Student: The target is the copper chaperone PCu(A)C from Guyparkeria: MQAAELQVSEPWVALAPPGAHATAGFMELHNPGDEPVDLVAADADGFDAVELHRSVNENGMHRMIEQERITVPAGGSVRLAPGGYHVMLIGIQRELAEGENVTLELTLADGSRQTVDAPVTPRGQAMGSHDSGHGHEH

The starting binder is a nanobody: EVQLVESGGGLVQPGGSLTLSCAASGFTIGGWASAWYRQAPGKKRELVAFILGGFLPMYMDSVKGRFTISRDNAKNSVYLQMNSLRAEDTAVYYCAAETNQKNSVSWGQGTLVTVSS

Structure prediction before any mutation:
Amino acid sequence: MQAAELQVSEPWVALAPPGAHATAGFMELHNPGDEPVDLVAADADGFDAVELHRSVNENGMHRMIEQERITVPAGGSVRLAPGGYHVMLIGIQRELAEGENVTLELTLADGSRQTVDAPVTPRGQAMGSHDSGHGHEH
Amino acid sequence: EVQLVESGGGLVQPGGSLTLSCAASGFTIGGWASAWYRQAPGKKRELVAFILGGFLPMYMDSVKGRFTISRDNAKNSVYLQMNSLRAEDTAVYYCAAETNQKNSVSWGQGTLVTVSS
């Protein structure tokens, strides 16, 4: 019997403004298997609660909708990114510093768990904002 | 040059409403965190609300359900809708944003909100 597994890449947690009570985590989830895999929960030390959310923009109003699960299709990928799906990290118990890791524990529908280390990343670095190309100036 | 300009403050009775506006120039607030802080006389500046990535609004507990932060990318502006105002909401309100050029906070000059009978 084979436990479900997701391949996680580019995990990160946004560095929030001073005094913030919550922040968000992002990553790409790839399912190499033959059947859909559902992410049903996440947890993280140092936070009161962790929730799965999706951002929507309805007529210029931004809303977050809590998700019971995020389904990654067989052979497919789902990106958790600004403006879409994300992991909401609520009740920050300690100050988060740039470069510090938040350890996320992902729980899949079959009960299996995966640990992900997500660095706390300032917004500019999270956008992949390194100058690209030698001799290329903006 | 990077600038944030707040407006919309004023005198209002308890239970009243105000909308604060913050217009940015010299940078695009796009996907950056935008925040409102406030400072009452003799107190430290405190975070009131922020919007992470333009779509994740968060609030301090004492304003939750009464205040709404929003952002309009086309107008390069962030807003704070304040409802059910109380005397303890009296403060200078500051808009703050990180720019995409470096991780530093840019601040507005502030707009005074007075909640008084």
């Amino acid at each position: 019997m084979q436990a479900a597994e997701l391949q996680v890449s580019e995990p990160w947690v946004a560095l929030a403004p001073p005094g913030a009570h919550a922040t968000a985590g992002f990553m790409e989830l790839h399912n190499p298997g033959d059947e859909p895999v559902d992410l049903v929960a996440a947890d993280a030390d140092g936070f009161d609660a962790v929730e799965l959310h999706r951002s929507v923009n309805e007529n210029g109003m931004h809303r977050m909708i809590e998700q019971e699960r995020i389904t990654v299709p067989a052979g497919g990928s789902v990106r958790l990114a600004p403006g879409g799906y994300h992991v909401m990290l609520i009740g920050i118990q300690r100050e988060l510093a740039e470069g510090e890791n938040v350890t996320l524990e992902l729980t899949l529908a079959d009960g299996s768990r995966q640990t992900v280390d997500a660095p706390v990343t300032p917004r500019g670095q999270a956008m992949g904002s390194h100058d690209s190309g030698h001799g290329h100036e903006h | 040059e990077v600038q944030l300009v707040e407006s919309g403050g004023g005198l209002v009775q308890p239970g009243g409403s105000l909308t604060l506006s913050c217009a940015a120039s010299g940078f695009t607030i796009g996907g950056w965190a935008s925040a409102w802080y406030r400072q009452a006389p003799g107190k430290k500046r405190e975070l009131v609300a922020f919007i992470l990535g333009g779509f994740l609004p968060m609030y301090m507990d004492s304003v939750k359900g009464r205040f709404t932060i929003s952002r309009d990318n086309a107008k390069n502006s962030v807003y704070l809708q304040m409802n059910s105002l109380r005397a303890e909401d009296t403060a200078v309100y500051y808009c703050a944003a990180e720019t995409n050029q470096k991780n530093s906070v840019s601040w507005g000059q502030g707009t005074l909100v007075t909640v008084s009978s």

How does it sit on the target?

Tutor: The structures and outcomes here are all computed, with no measured affinities behind them. Numbering runs sequentially along each chain, without an antibody scheme.

The binder's CDR2 supplies much of the contact. Its F50 lies against target A16, P17 and A20, while F55, L56, P57 and M58 cover a patch that includes target H62, M64, P82, H86 and M88. In CDR1, W32 rests on target R123 and G124. From the framework, Y37 hydrogen-bonds to the backbone of target P18, and L47 meets target G19 and A20.

Student: In CDR2, the backbone of G54 hydrogen-bonds to target H62. What does G54->A do?

Tutor: Predicted binding is essentially unchanged, so the start remains our working design. A54 only grazes target H62, which suggests that neither the hydrogen bond nor glycine's flexibility is essential here.

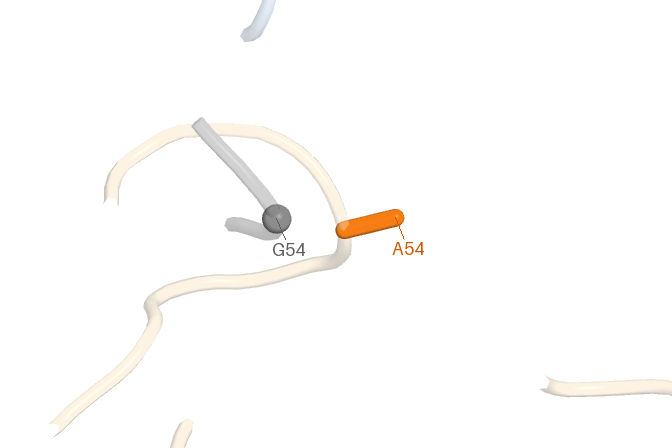
G54->A, with no target residue near enough to draw; close-ups show old side chains in gray, new ones in orange and target residues in blue. Each close-up shows one of several predicted models, with close polar atoms joined by dashes; only those that persist from model to model count as bonds in the text.

Student: And L52->T/L56->V? In CDR2, L52 brushes target A14, T23 and A24, while L56 sits against target M64 and H86.

Tutor: That design ranks far lower, and the calculation finds no reliable placement for it. Both replacements are shorter and branch near the backbone, so they may fill the space poorly, but their effects cannot be separated.

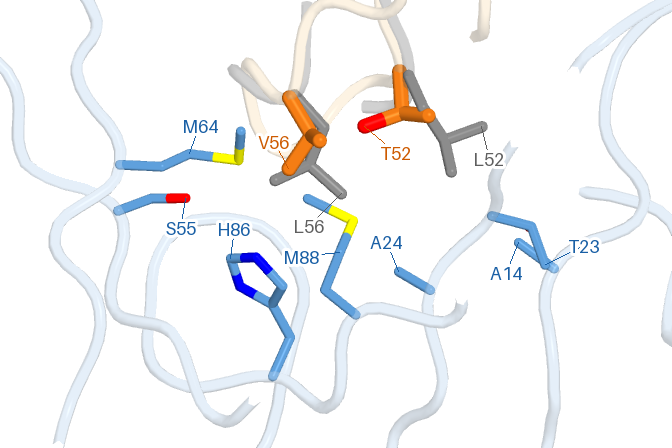
L52->T/L56->V laid onto the earlier pose, with target A14, T23, A24, M64 and H86.

Student: What about F50->E/L52->I, changing the ring on target A16, P17 and A20 along with that same L52?

Tutor: It is strongly disfavored, with no dependable pose to inspect. A carboxylate is probably costly to bury against alanine and proline, though isoleucine's different branching may also contribute.

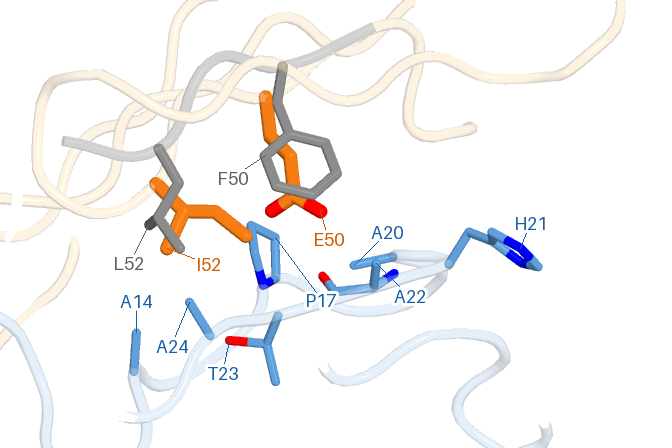
F50->E/L52->I with target A14, P17, A20, T23 and A24.

Student: Suppose the change is G31->R/F50->L. G31, in CDR1, lightly touches target R123, and F50 again starts on the target loop around P17.

Tutor: Predicted binding is greatly reduced, and the pose is uncertain. Leucine keeps the hydrophobic character but may not replace a broad, flat ring. Alternatively, the new arginine could be repelled by target R123.

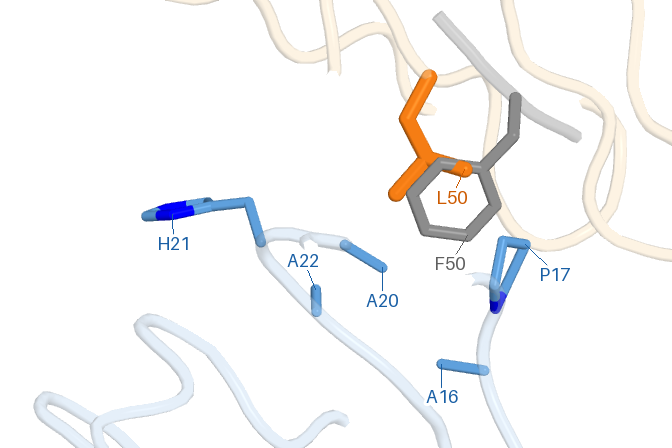
F50->L with target A16, P17, A20, H21 and A22.

Student: How does L56->E fare alone, replacing the leucine on target M64 and H86?

Tutor: It is expected to hurt badly, and no trustworthy pose emerges. This time the loss belongs to one position. The likely cause is a charge placed where a nonpolar side chain fits against methionine and a histidine ring.

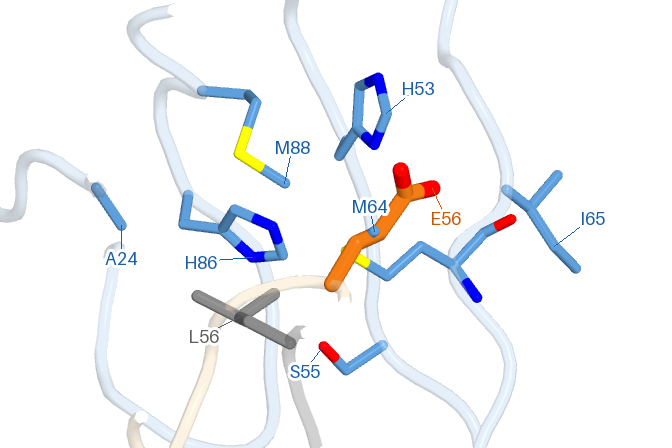
L56->E laid onto the earlier pose, with target M64, H86 and M88.

Student: W32 leans on target R123 and G124, and M58 on target A22 and M88. What happens with W32->P/M58->Y?

Tutor: The predicted effect is strongly negative, leaving the new contacts unknown. Proline removes a large ring and constrains CDR1, while tyrosine is bulkier and stiffer than methionine. Either could spoil the fit.

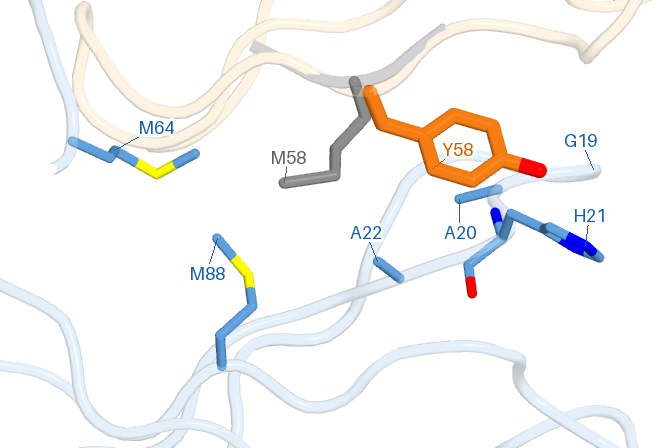
M58->Y laid onto the earlier pose, with target H21, A22, M64 and M88.

Student: And L52->N by itself, where leucine only skims target A14, T23 and A24?

Tutor: It ranks far below the working design and cannot be placed reliably. Those light contacts hardly explain so large a loss. Perhaps leucine supports the shape of CDR2, or occupies a sheltered space where an amide lacks hydrogen-bond partners.

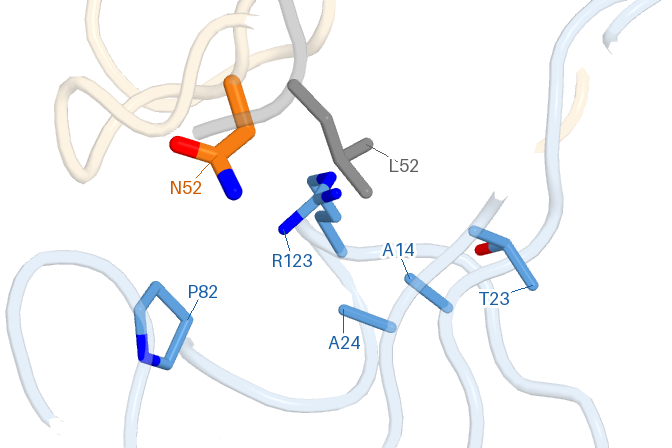
L52->N with target A14, T23, A24, P82 and R123.

Student: In the binder's CDR3, neither E98 nor N103 has a steady target contact. What does E98->V/N103->G give?

Tutor: The calculation favors it, and it becomes the working design. V98 lightly touches target P122, and G103 target L15. Elsewhere, L52 settles against target A16, while G54 loses its hydrogen bond to target H62, F55 its packing on that histidine, and M58 its packing on target A22. Removing a charge near nonpolar residues may let the binder seat better, but neither change can take the credit alone.

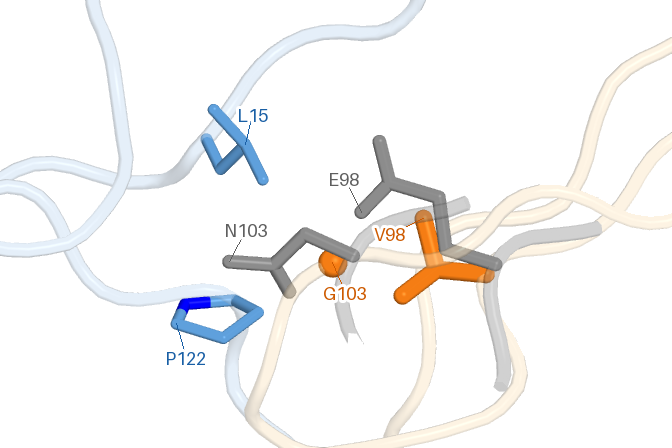
E98->V/N103->G with target L15 and P122, the old binder laid onto the new pose.

Student: From there, consider G53->Q/M58->E. In CDR2, G53 just reaches target P82 and R123, and M58 rests on target M88.

Tutor: This pair is heavily disfavored and yields no convincing pose. Glutamine may crowd a spot suited to glycine, and glutamate would bring a charge against the target's methionine.

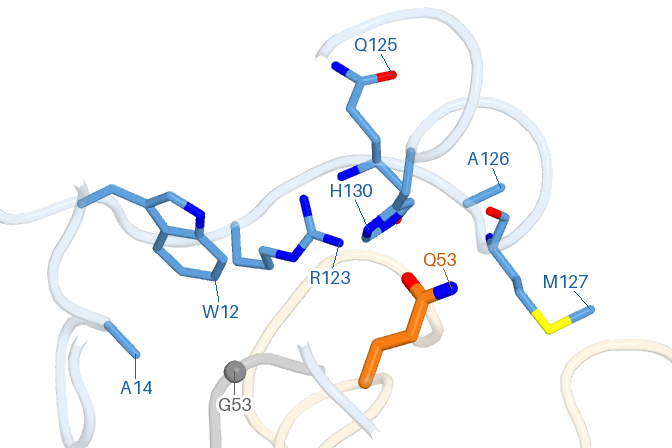
G53->Q laid onto the earlier pose, with target W12, A14, R123 and Q125.

Student: What about T28->D/A33->S in CDR1? T28 has no lasting target contact, and A33 grazes target L15 and P122.

Tutor: Predicted binding is improved, so both changes carry forward. D28 still has no steady partner, and S33 brushes only target L15, but the backbone of binder G30 gains a hydrogen bond to target R123. The benefit may therefore be indirect, through the way CDR1 is held.

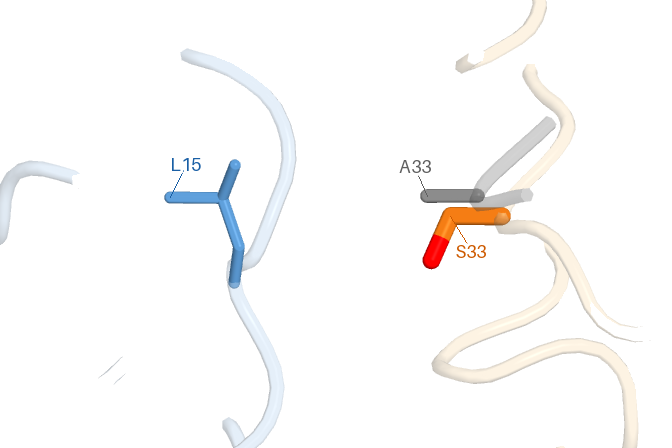
A33->S beside target L15.

Student: Neither D28 nor CDR3's T99 holds on to the target. How does D28->E/T99->I compare?

Tutor: It ranks about level, and the working design stays. Neither new residue makes a steady contact, which probably explains the tolerance.

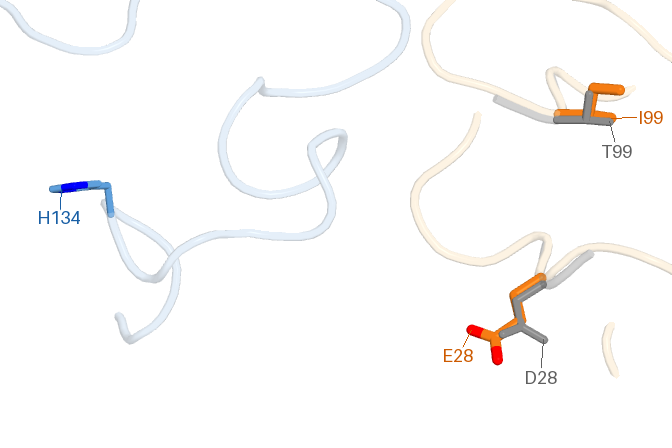
D28->E/T99->I with target H134.

Student: In the working design, CDR2's P57 lies against target H62. What does P57->H do?

Tutor: It is expected to hurt and is not kept. H57 still meets target H62, while L56 gains packing on target H86 and binder V105 on target P18. The contacts thus do not explain the loss; proline's rigidity may help to shape this stretch.

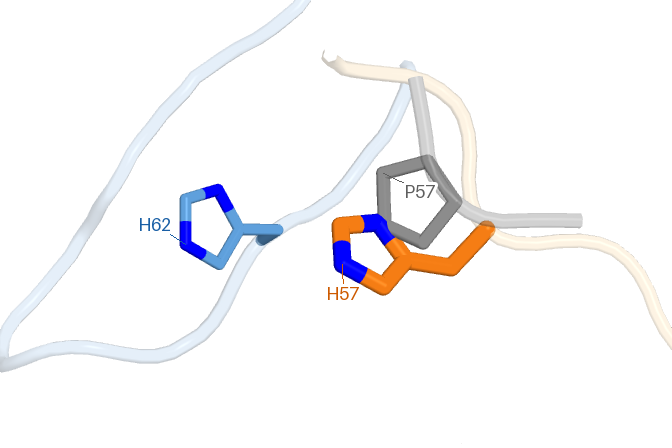
P57->H beside target H62.

Student: And L56->F/Q101->V? L56 now sits on target M64 and M88, while Q101 in CDR3 lies along target R123 and hydrogen-bonds to its backbone.

Tutor: The design ranks lower, so both old residues stay. F56 contacts target F26, M64 and H86, but binder F55 loses its own contact with F26. V101 gives up the hold on target R123 and merely skims the target's E98. The lost hydrogen bond, competition between neighboring rings, or both could be responsible.

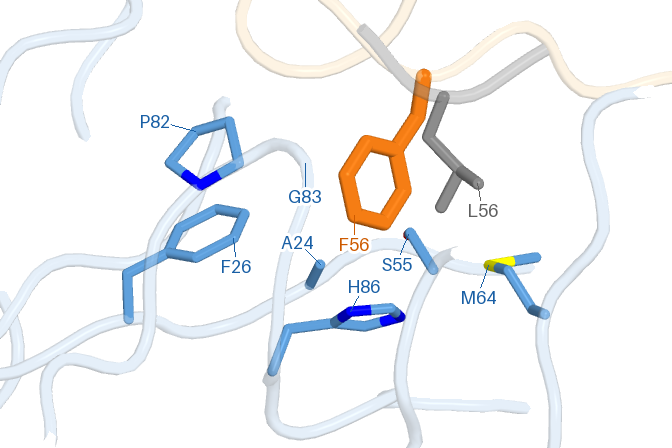
L56->F with target F26, M64, P82 and H86.

Student: F55 in CDR2 covers target F26, P82 and G83. What follows from F55->G?

Tutor: The predicted effect is positive, and this becomes the working design. G55 keeps only a faint contact with target P82, and the pose shifts. Binder G31 gains a backbone-to-backbone hydrogen bond with target G124, L56 packs against target H86, and M58 regains target A22. The ring, despite its contacts, may have kept the rest of the binder from settling, or glycine may allow a better turn.

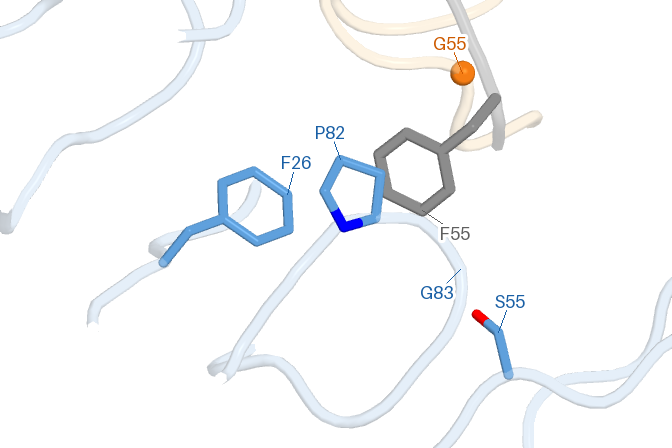
F55->G with target F26, S55, P82 and G83.

Student: What about G31->S/Y59->L? G31 has that backbone bond to target G124, and Y59 in CDR2 brushes target H21.

Tutor: The predicted effect is about neutral, and the working design stands. S31 keeps the bond, as makes sense for a backbone interaction. L59 has no steady contact, and framework L47 picks up target G19. The tyrosine's light touch seems dispensable.

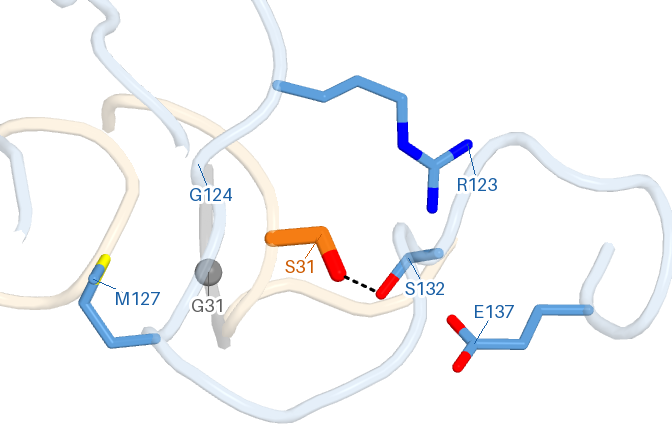
G31->S with target R123, G124 and M127.

Student: Which design ranks highest overall?

Tutor: The one carrying T28->D/A33->S/F55->G/E98->V/N103->G, which ranks far above the start and has a confidently predicted interface: EVQLVESGGGLVQPGGSLTLSCAASGFDIGGWSSAWYRQAPGKKRELVAFILGGGLPMYMDSVKGRFTISRDNAKNSVYLQMNSLRAEDTAVYYCAAVTNQKGSVSWGQGTLVTVSS

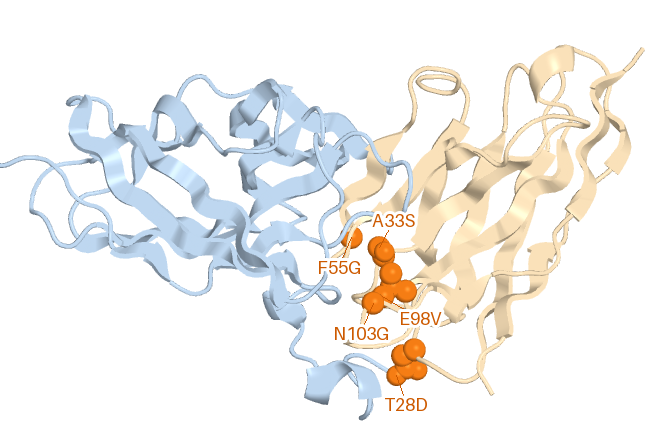
The final complex, with the target in pale blue, the binder in pale orange and side chains that differ from the start as orange spheres.

Student: So what does this target want from a binder?

Tutor: The predictions favor a largely nonpolar CDR2. Aromatic F50 covers target P17 and A20; L52 fits against target A14, A16, T23 and A24; L56 meets target P82 and H86; P57 rests on target H62; and flexible M58 reaches target A22, T23 and M88. Single changes support leucine at 52 and 56 and proline at 57, whereas the case for F50 and M58 comes from paired changes.

Around that core, binder G30 and G31 use their backbones to hydrogen-bond to target R123 and G124, and W32 lies on target P122 and R123. Binder A35, L47 and M60 line the target loop from P17 to H21, where Y37 bonds to the backbone of P18.

The calculation prefers glycine to phenylalanine at binder position 55, and favors V98 with G103 and D28 with S33 as pairs. It argues against charged or polar replacements in the nonpolar core and, less certainly, against enlarging G53 or L56 or giving up W32 or Q101.